# Designing a minibinder against a Vibrio LpdD-like protein

The target is an LpdD-like chaperone-like domain-containing protein from Vibrio, and the sequence used here may represent a single domain of it. The site lies mainly on two helices, with hydrophobic side chains bordered by polar and charged ones. A 90-residue minibinder faces it with its second and fourth helices and nearby loops.

Target sequence: MKYELTTIRDTKITLSVCVAGDDLSLTLYGGEKGHIGAVTLGYAHNGKVNYETLSVPEHKEHFLTRNLIEYVVPQYAKTCVISCGIHWDNITQDEIEQSVQDSIKLVSRYLNDLENTLQ

Starting binder: NSAKDSFEAIDKYLELLKKKINAEIISDIADILEKLAEEYPEKVLYYIEKLLKFIDENKKEKGRQRFMFKVFKKKLKKLRKEVKKIIEKQ

Structure prediction before any mutation:
Amino acid sequence: MKYELTTIRDTKITLSVCVAGDDLSLTLYGGEKGHIGAVTLGYAHNGKVNYETLSVPEHKEHFLTRNLIEYVVPQYAKTCVISCGIHWDNITQDEIEQSVQDSIKLVSRYLNDLENTLQ
Amino acid sequence: NSAKDSFEAIDKYLELLKKKINAEIISDIADILEKLAEEYPEKVLYYIEKLLKFIDENKKEKGRQRFMFKVFKKKLKKLRKEVKKIIEKQ
């Protein structure tokens, strides 16, 4: 399933969701020229959240995937992988902040729908 | 009437937030407040301060909500600064 928002520079960001039992695979992509910049695998183990991040030398996707894992695991998934490919050339600090806000909003929209479906 | 309806929607969103913290609801309130800031800056400031207080009272949640709170608290503080400038120019 997919969720979309229009964000900075009138570009689109998309969240693609794949459900695997209790686990989630999320792909967050868009902007002007998207390419995968980071992936984080997160999982609950021994009462804590563990994660591993692989990144291409890029701006901030590893920051975003790591922080989004903590939002999703363990409350919404036992194991979650988040891949991120959101890119804008010459992005300003204000544009970075807005894109992060919109990415959180997009993930929150899915998580809220998930909770409403379970009720 | 239209402004009254918008502030009533904010009150309903705030009640929903008290039951369950949700980043989209915080974002929606902030968007409504931003649209109302020029015409109703004092009332908008009241709601900004109320929402910031709510965030501070719930900030003890580390890990799960911390990132979302940090991001939207920064957004609200920027809006507060803009609204205070509008009030000072009246």

All structures here are computer models, and every effect on binding is predicted from them, not measured. Each mutant is made from the running best, initially the starting binder, and compared with it. Substitutions always refer to the binder.

## Helix 4 and the loops

The first mutant combines K75E and K78P. Binder K75 hydrogen-bonds to target Q101, and binder K78 forms salt bridges with target D94 and E97. Swap in this pair and the binder is predicted to end up far weaker. No reliable complex emerges. The glutamate brings negative charge toward an acidic patch and the proline may break the helix, so either could be responsible.

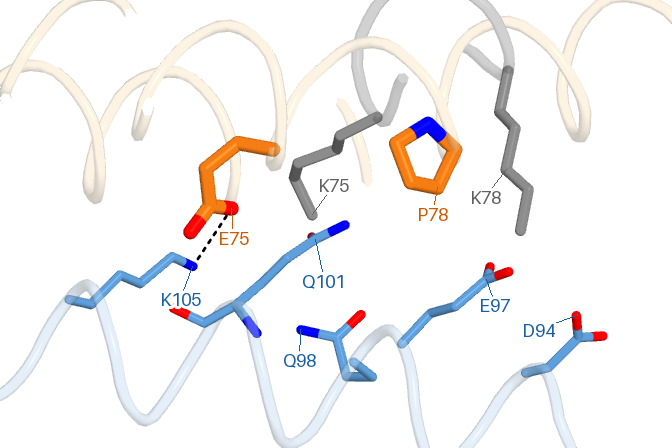
K75E and K78P near target D94, E97 and Q101, with old side chains in gray, new ones in orange and target residues in blue. Throughout, dashed lines are the polar contacts of just the one model drawn; the text counts only contacts that most of the models share.

Next come K20R and F67Y. Binder K20 pairs with target E115, while binder F67 rests against target F63, L64, N67, V100 and I104. Relative to the running best, these substitutions make a poorer predicted binder. The arginine keeps the salt bridge and adds a hydrogen bond to target N116, but the tyrosine loses target F63 and L64. Its hydroxyl may suit this greasy surface badly, although the arginine's effect cannot be separated.

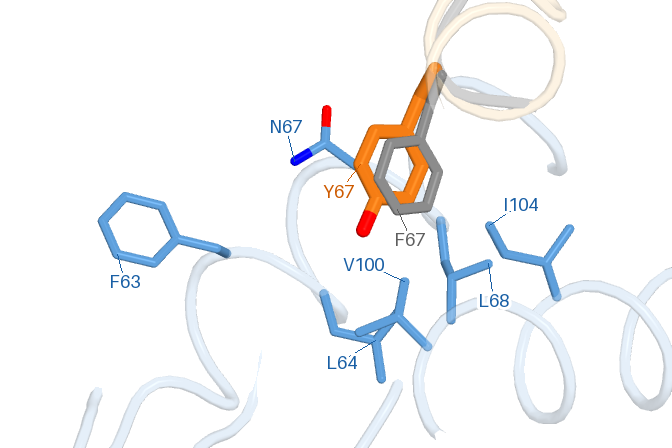
F67Y beside target F63, L64, N67, V100 and I104.

G63E and M68P replace a loop glycine with no lasting target contact and a methionine that touches target I104. Predicted target engagement improves, and this mutant becomes the running best. Binder E63 makes no lasting contact either, but P68 meets both Y71 and I104 of the target. Binder Q65 also reaches target Y71, and binder F67 trades target V100 for L68. Proline is often tolerated in a helix's first turn and may help set the local shape here, though neither substitution is tested alone.

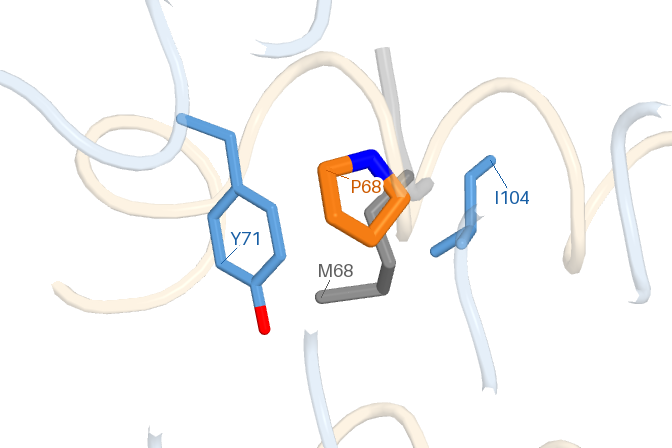
M68P beside target Y71 and I104.

V71A shortens a binder valine that sits against target V100, Q101 and I104. Swap it in and the expected result is a much weaker binder. The model finds no dependable placement, suggesting that alanine is too small to fill this central, largely hydrophobic spot.

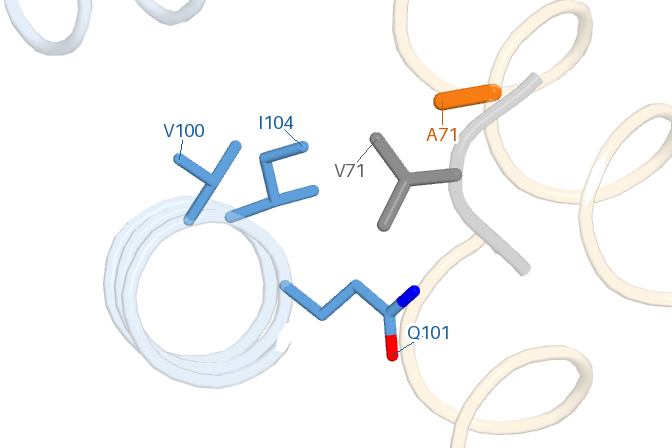
V71A facing target V100, Q101 and I104.

## Helix 2 and the polar border

S27A and A30I both lie in helix 2, where binder S27 only grazes target K105 and A30 has no regular partner. Relative to the running best, the pair makes a far better predicted binder and is carried forward. Binder A27 lies against target Q101 and K105 and hydrogen-bonds to Q101 through its backbone, while I30 also meets Q101. Elsewhere, binder E24 gains a hydrogen bond to target N112, binder F67 regains target V100, and binder K75 contacts target E97. Together, the nonpolar side chains seem to seat the helix more closely.

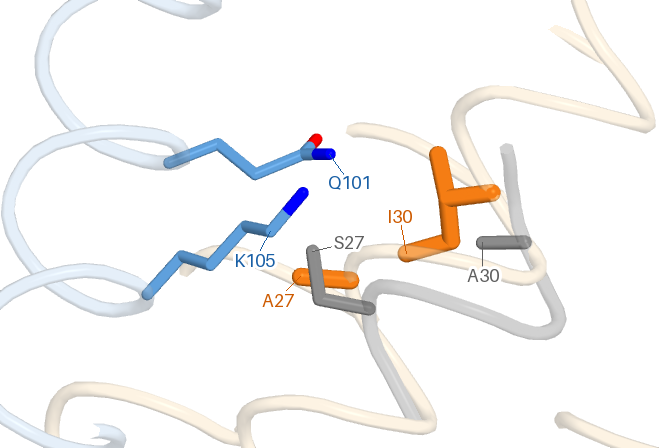
S27A and A30I beside target Q101 and K105.

E24Q and K74Q each remove a charge. Binder E24 forms a salt bridge with target R109 and touches K105 and N112, while binder K74 pairs with target E97. Modelled engagement falls sharply. Binder Q24 keeps only the hydrogen bond to target N112, and Q74 loses steady contact. Glutamine can hydrogen-bond but cannot form a salt bridge, which probably explains the combined loss.

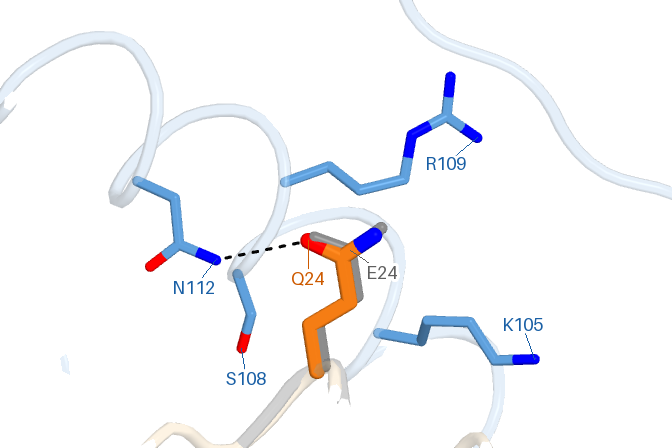
E24Q among target K105, S108, R109 and N112.

K75A and K78A trim two binder lysines. K75 touches target E97 and hydrogen-bonds to Q98 and Q101, and K78 pairs with target D94 and E97. Swap in the alanines and predicted binding ends up far weaker. Binder A75 just brushes target Q101, A78 has no steady partner, and binder A27 loses its hold on Q101. Since alanine favors helices, this result points to a need for reach and positive charge at one or both positions.

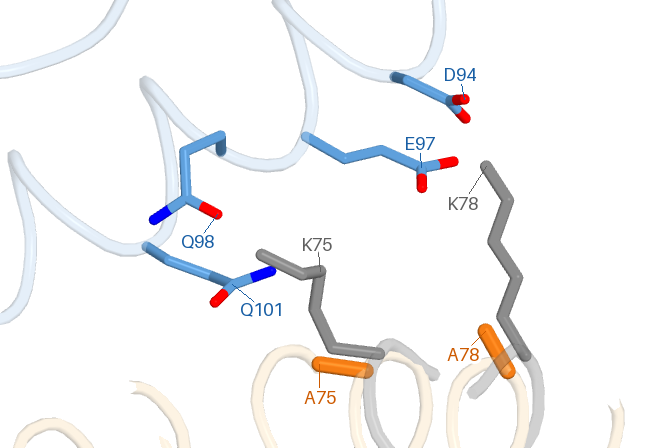
K75A and K78A opposite target D94, E97, Q98 and Q101.

## The rim and the center

N22F and F72T change a binder loop residue that hydrogen-bonds to target N112 and a helix 4 residue that lightly touches target Q101 and I104. Relative to the running best, they make a much poorer predicted binder, with no trustworthy docking arrangement. Phenylalanine cannot replace the asparagine's hydrogen bond, and threonine removes hydrophobic bulk. Either change could account for the result.

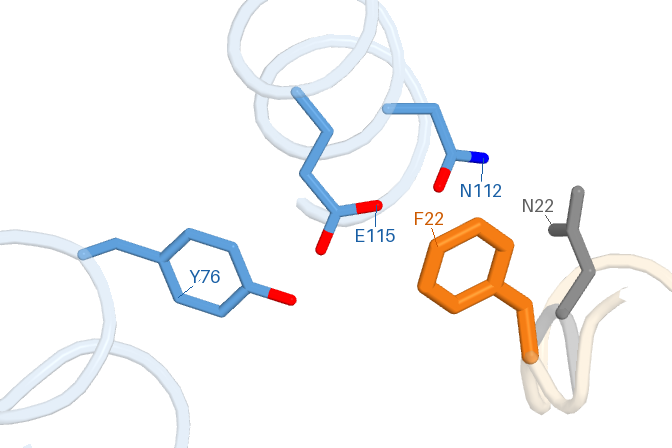
N22F, overlaid on the earlier design's pose, near target Y76, N112 and E115.

V71F and K75R enlarge the binder valine on target V100, Q101 and I104 and the lysine on target E97, Q98 and Q101. Computed engagement is comparable to that of the running best, which is retained. Both new residues keep these partners, and binder F71 extends to target E97. However, binder K74 loses its salt bridge and binder F67 leaves target L64. There appears to be room for larger side chains, with gains and losses offsetting each other.

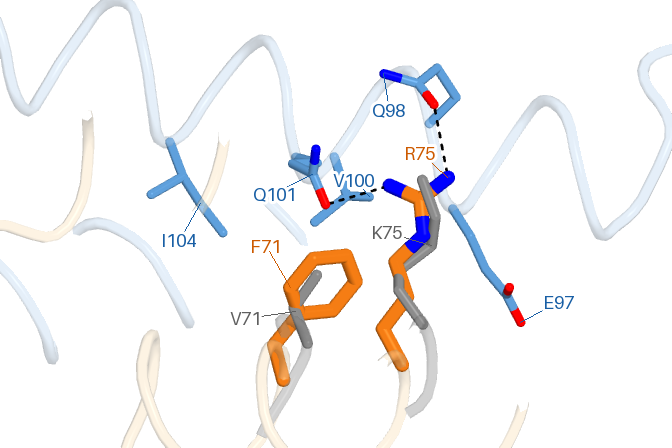
V71F and K75R against target E97, Q98, V100, Q101 and I104.

I30L and F67L alter the binder isoleucine on target Q101 and the ring that spans target F63, L64, N67, L68, V100 and I104. Swap in both leucines and the binder is predicted to be far weaker. Binder L30 scarcely reaches target Q101, and binder L67 gains target Y71 but loses F63, L64 and V100. Both positions remain hydrophobic, so shape probably matters at one or both.

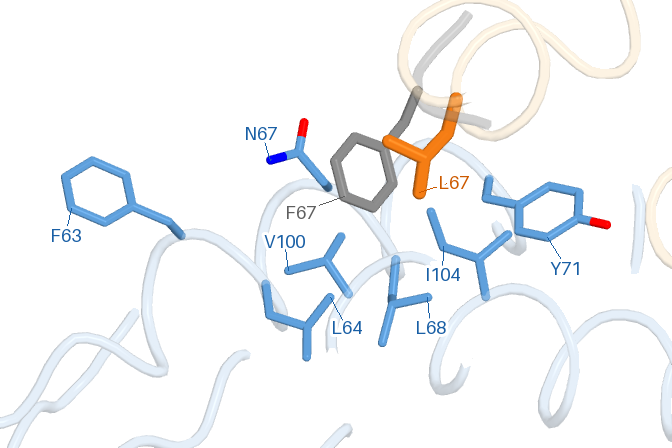
F67L beside target F63, L64, L68, Y71, V100 and I104.

F72Q changes only the binder ring that skims target Q101 and I104. Relative to the running best, it makes a far poorer predicted binder, and no convincing complex forms in the model. Such light contacts do not explain so large an effect. The ring may support the binder's own fold, which would also fit the earlier threonine mutant.

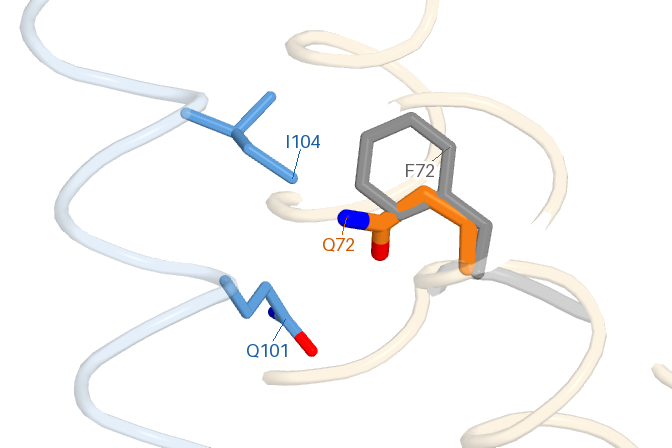
F72Q, overlaid on the earlier design's pose, near target Q101 and I104.

## Helix 2 and the hydrophobic patch

D28E lengthens the binder aspartate paired with target K105, and I30A shortens the isoleucine on target Q101. Predicted engagement is greatly reduced. Binder E28 forms salt bridges with target K105 and R109, but A30 loses contact and binder A27 comes away from target Q101. The added salt bridge does not ensure a better design. Losing the isoleucine plausibly unseats the helix, though the glutamate may contribute.

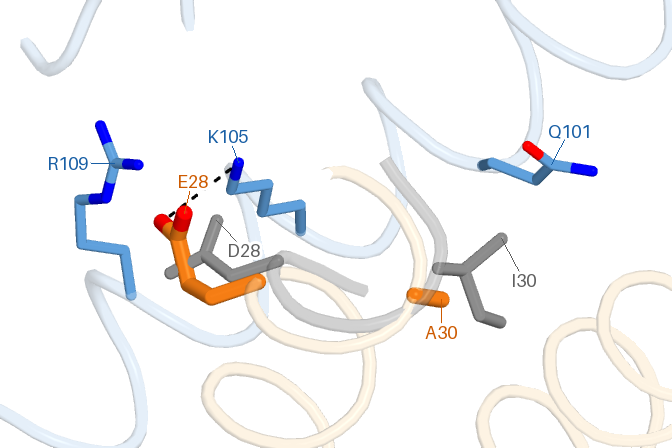
D28E and I30A near target Q101, K105 and R109.

E24L and A27K replace the binder glutamate that engages target K105, R109 and N112 and the alanine tucked against target Q101 and K105. Swap them in and the modelled binder ends up much weaker, without a credible position on the target. One substitution removes a negative charge and the other adds a bulky positive one, both probably unsuited to this basic patch.

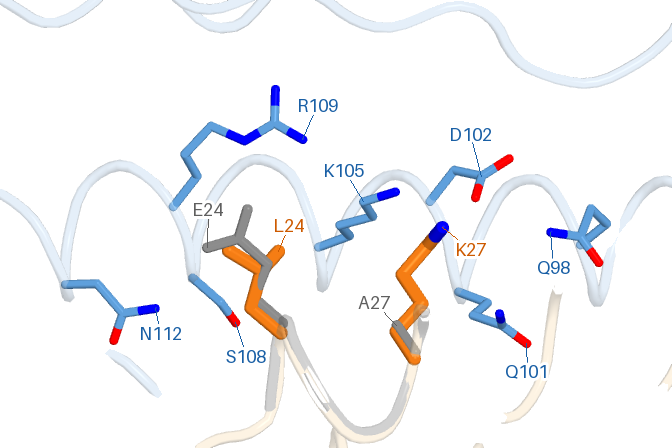
E24L and A27K, overlaid on the earlier design's pose, near target Q101, K105, R109 and N112.

F67D puts an acid in place of the binder ring covering the hydrophobic patch around target L64, L68, V100 and I104. Relative to the running best, it makes a far poorer predicted binder. The aspartate has no lasting target contact, and binder P68 loses target I104 as the pose shifts. A short, charged group is presumably costly to bury here.

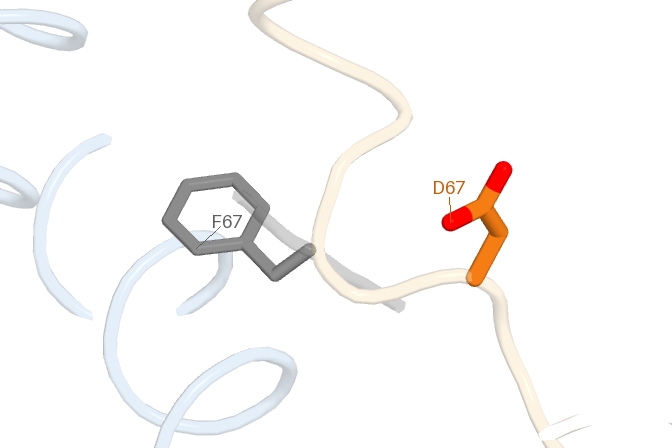
F67D with the old binder overlaid on the new pose and no target residue close enough to be drawn.

A23M extends a helix 2 alanine that is only just in touch with target Y71 and S108. Expected engagement is about the same, so the running best keeps alanine. The methionine rests on target Y71, but this peripheral contact apparently adds little.

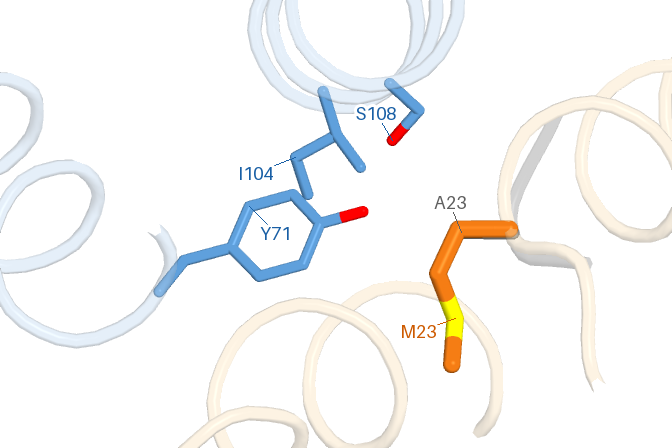
A23M near target Y71, I104 and S108.

F67I offers a branched aliphatic side chain in place of the binder ring on target L64, L68, V100, I104 and their neighbors. Swap it in and predicted binding is far weaker. The isoleucine merely brushes target Y71 and leaves the original patch. Taken with the tyrosine, leucine and aspartate mutants, this suggests that the site favors a broad, flat, wholly nonpolar side chain.

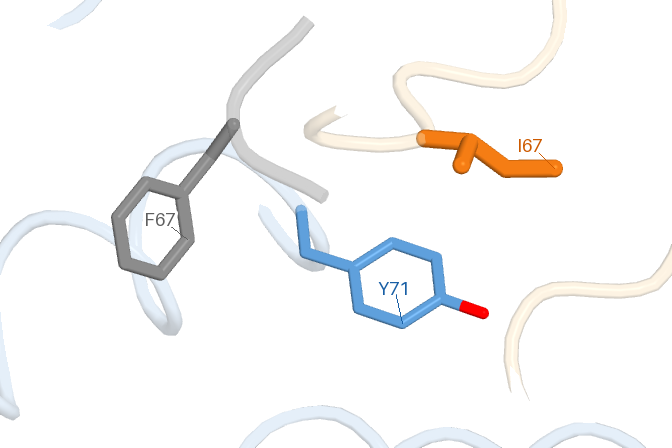
F67I near target Y71, with the old binder overlaid on the new pose.

## Around target Y71 and Q101

Q65F changes the binder loop glutamine that lies against target Y71. Relative to the running best, it makes a better predicted binder and is carried forward. The phenylalanine keeps the same partner, while binder R64 gains contact with target Y76 and binder K74 settles against target E97. An aromatic ring probably complements the tyrosine better than an amide does.

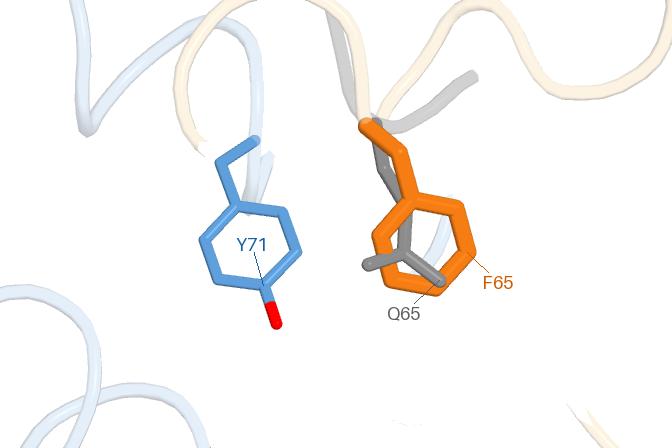
Q65F beside target Y71.

A27K, now on its own, replaces the binder alanine that nestles against target Q101 and K105 and hydrogen-bonds to Q101 through its backbone. Computed engagement drops steeply, and the model cannot place the binder with confidence. The lysine is therefore sufficient for a large predicted loss without E24L. It likely crowds a close approach and repels target K105.

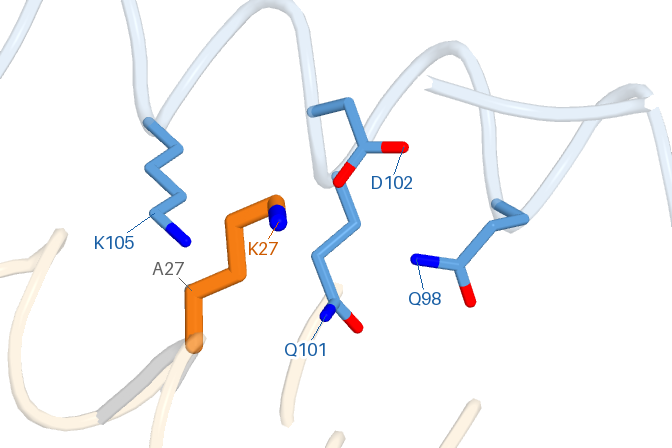
A27K, overlaid on the earlier design's pose, near target Q98, Q101, D102 and K105.

R64Q changes a binder loop arginine that touches target Q75 and Y76 and hydrogen-bonds to Y76. Swap it in and the mutant is predicted to bind much like the running best, which keeps its arginine. The glutamine preserves the hydrogen bond and the contact with target Q75, so positive charge seems unnecessary here.

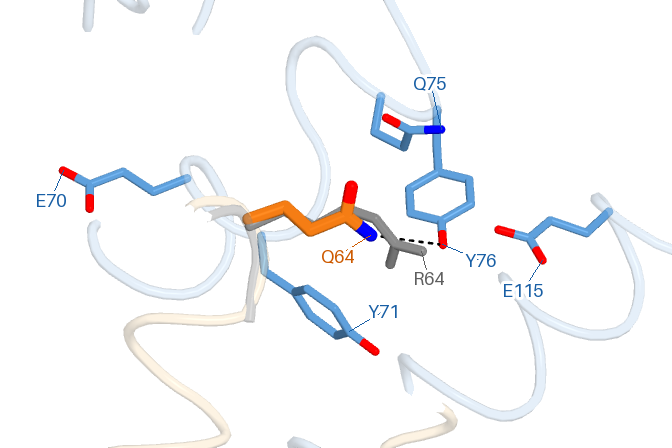
R64Q near target Q75 and Y76.

## What the target wants from a binder

The best design overall carries S27A, A30I, G63E, Q65F and M68P. It has a confidently modelled interface and is predicted to bind far better than the starting binder.

Final binder: NSAKDSFEAIDKYLELLKKKINAEIIADIIDILEKLAEEYPEKVLYYIEKLLKFIDENKKEKERFRFPFKVFKKKLKKLRKEVKKIIEKQ

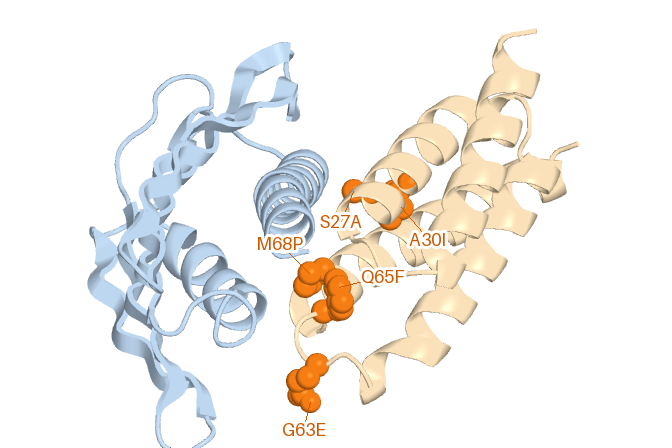
The whole final complex, with the target in pale blue, the binder in pale orange and side chains that differ from the start as orange spheres.

At the center, the predictions favor phenylalanine at binder position 67, covering target L64, L68, V100 and I104, and a hydrophobic residue larger than alanine at binder position 71. They also favor keeping binder F72, despite its modest contact, and placing binder F65 and P68 against target Y71, although the proline's benefit is seen only alongside G63E.

On helix 2, they favor a small residue at position 27, close to target Q101 and K105, together with isoleucine at position 30, even though that side chain makes no steady target contact in the final model. Around the center, they favor matched charges: binder E24 and D28 facing target R109 and K105, and binder K74, K75 and K78 facing the patch around target D94 and E97. Binder positions 23 and 64 appear more forgiving.

The predictions argue against replacing binder F67 with aliphatic or polar residues, shrinking V71, making position 72 polar, putting lysine at position 27 or stripping charges from the border. An added contact is not enough in itself, and the favored designs are those that keep both helices seated.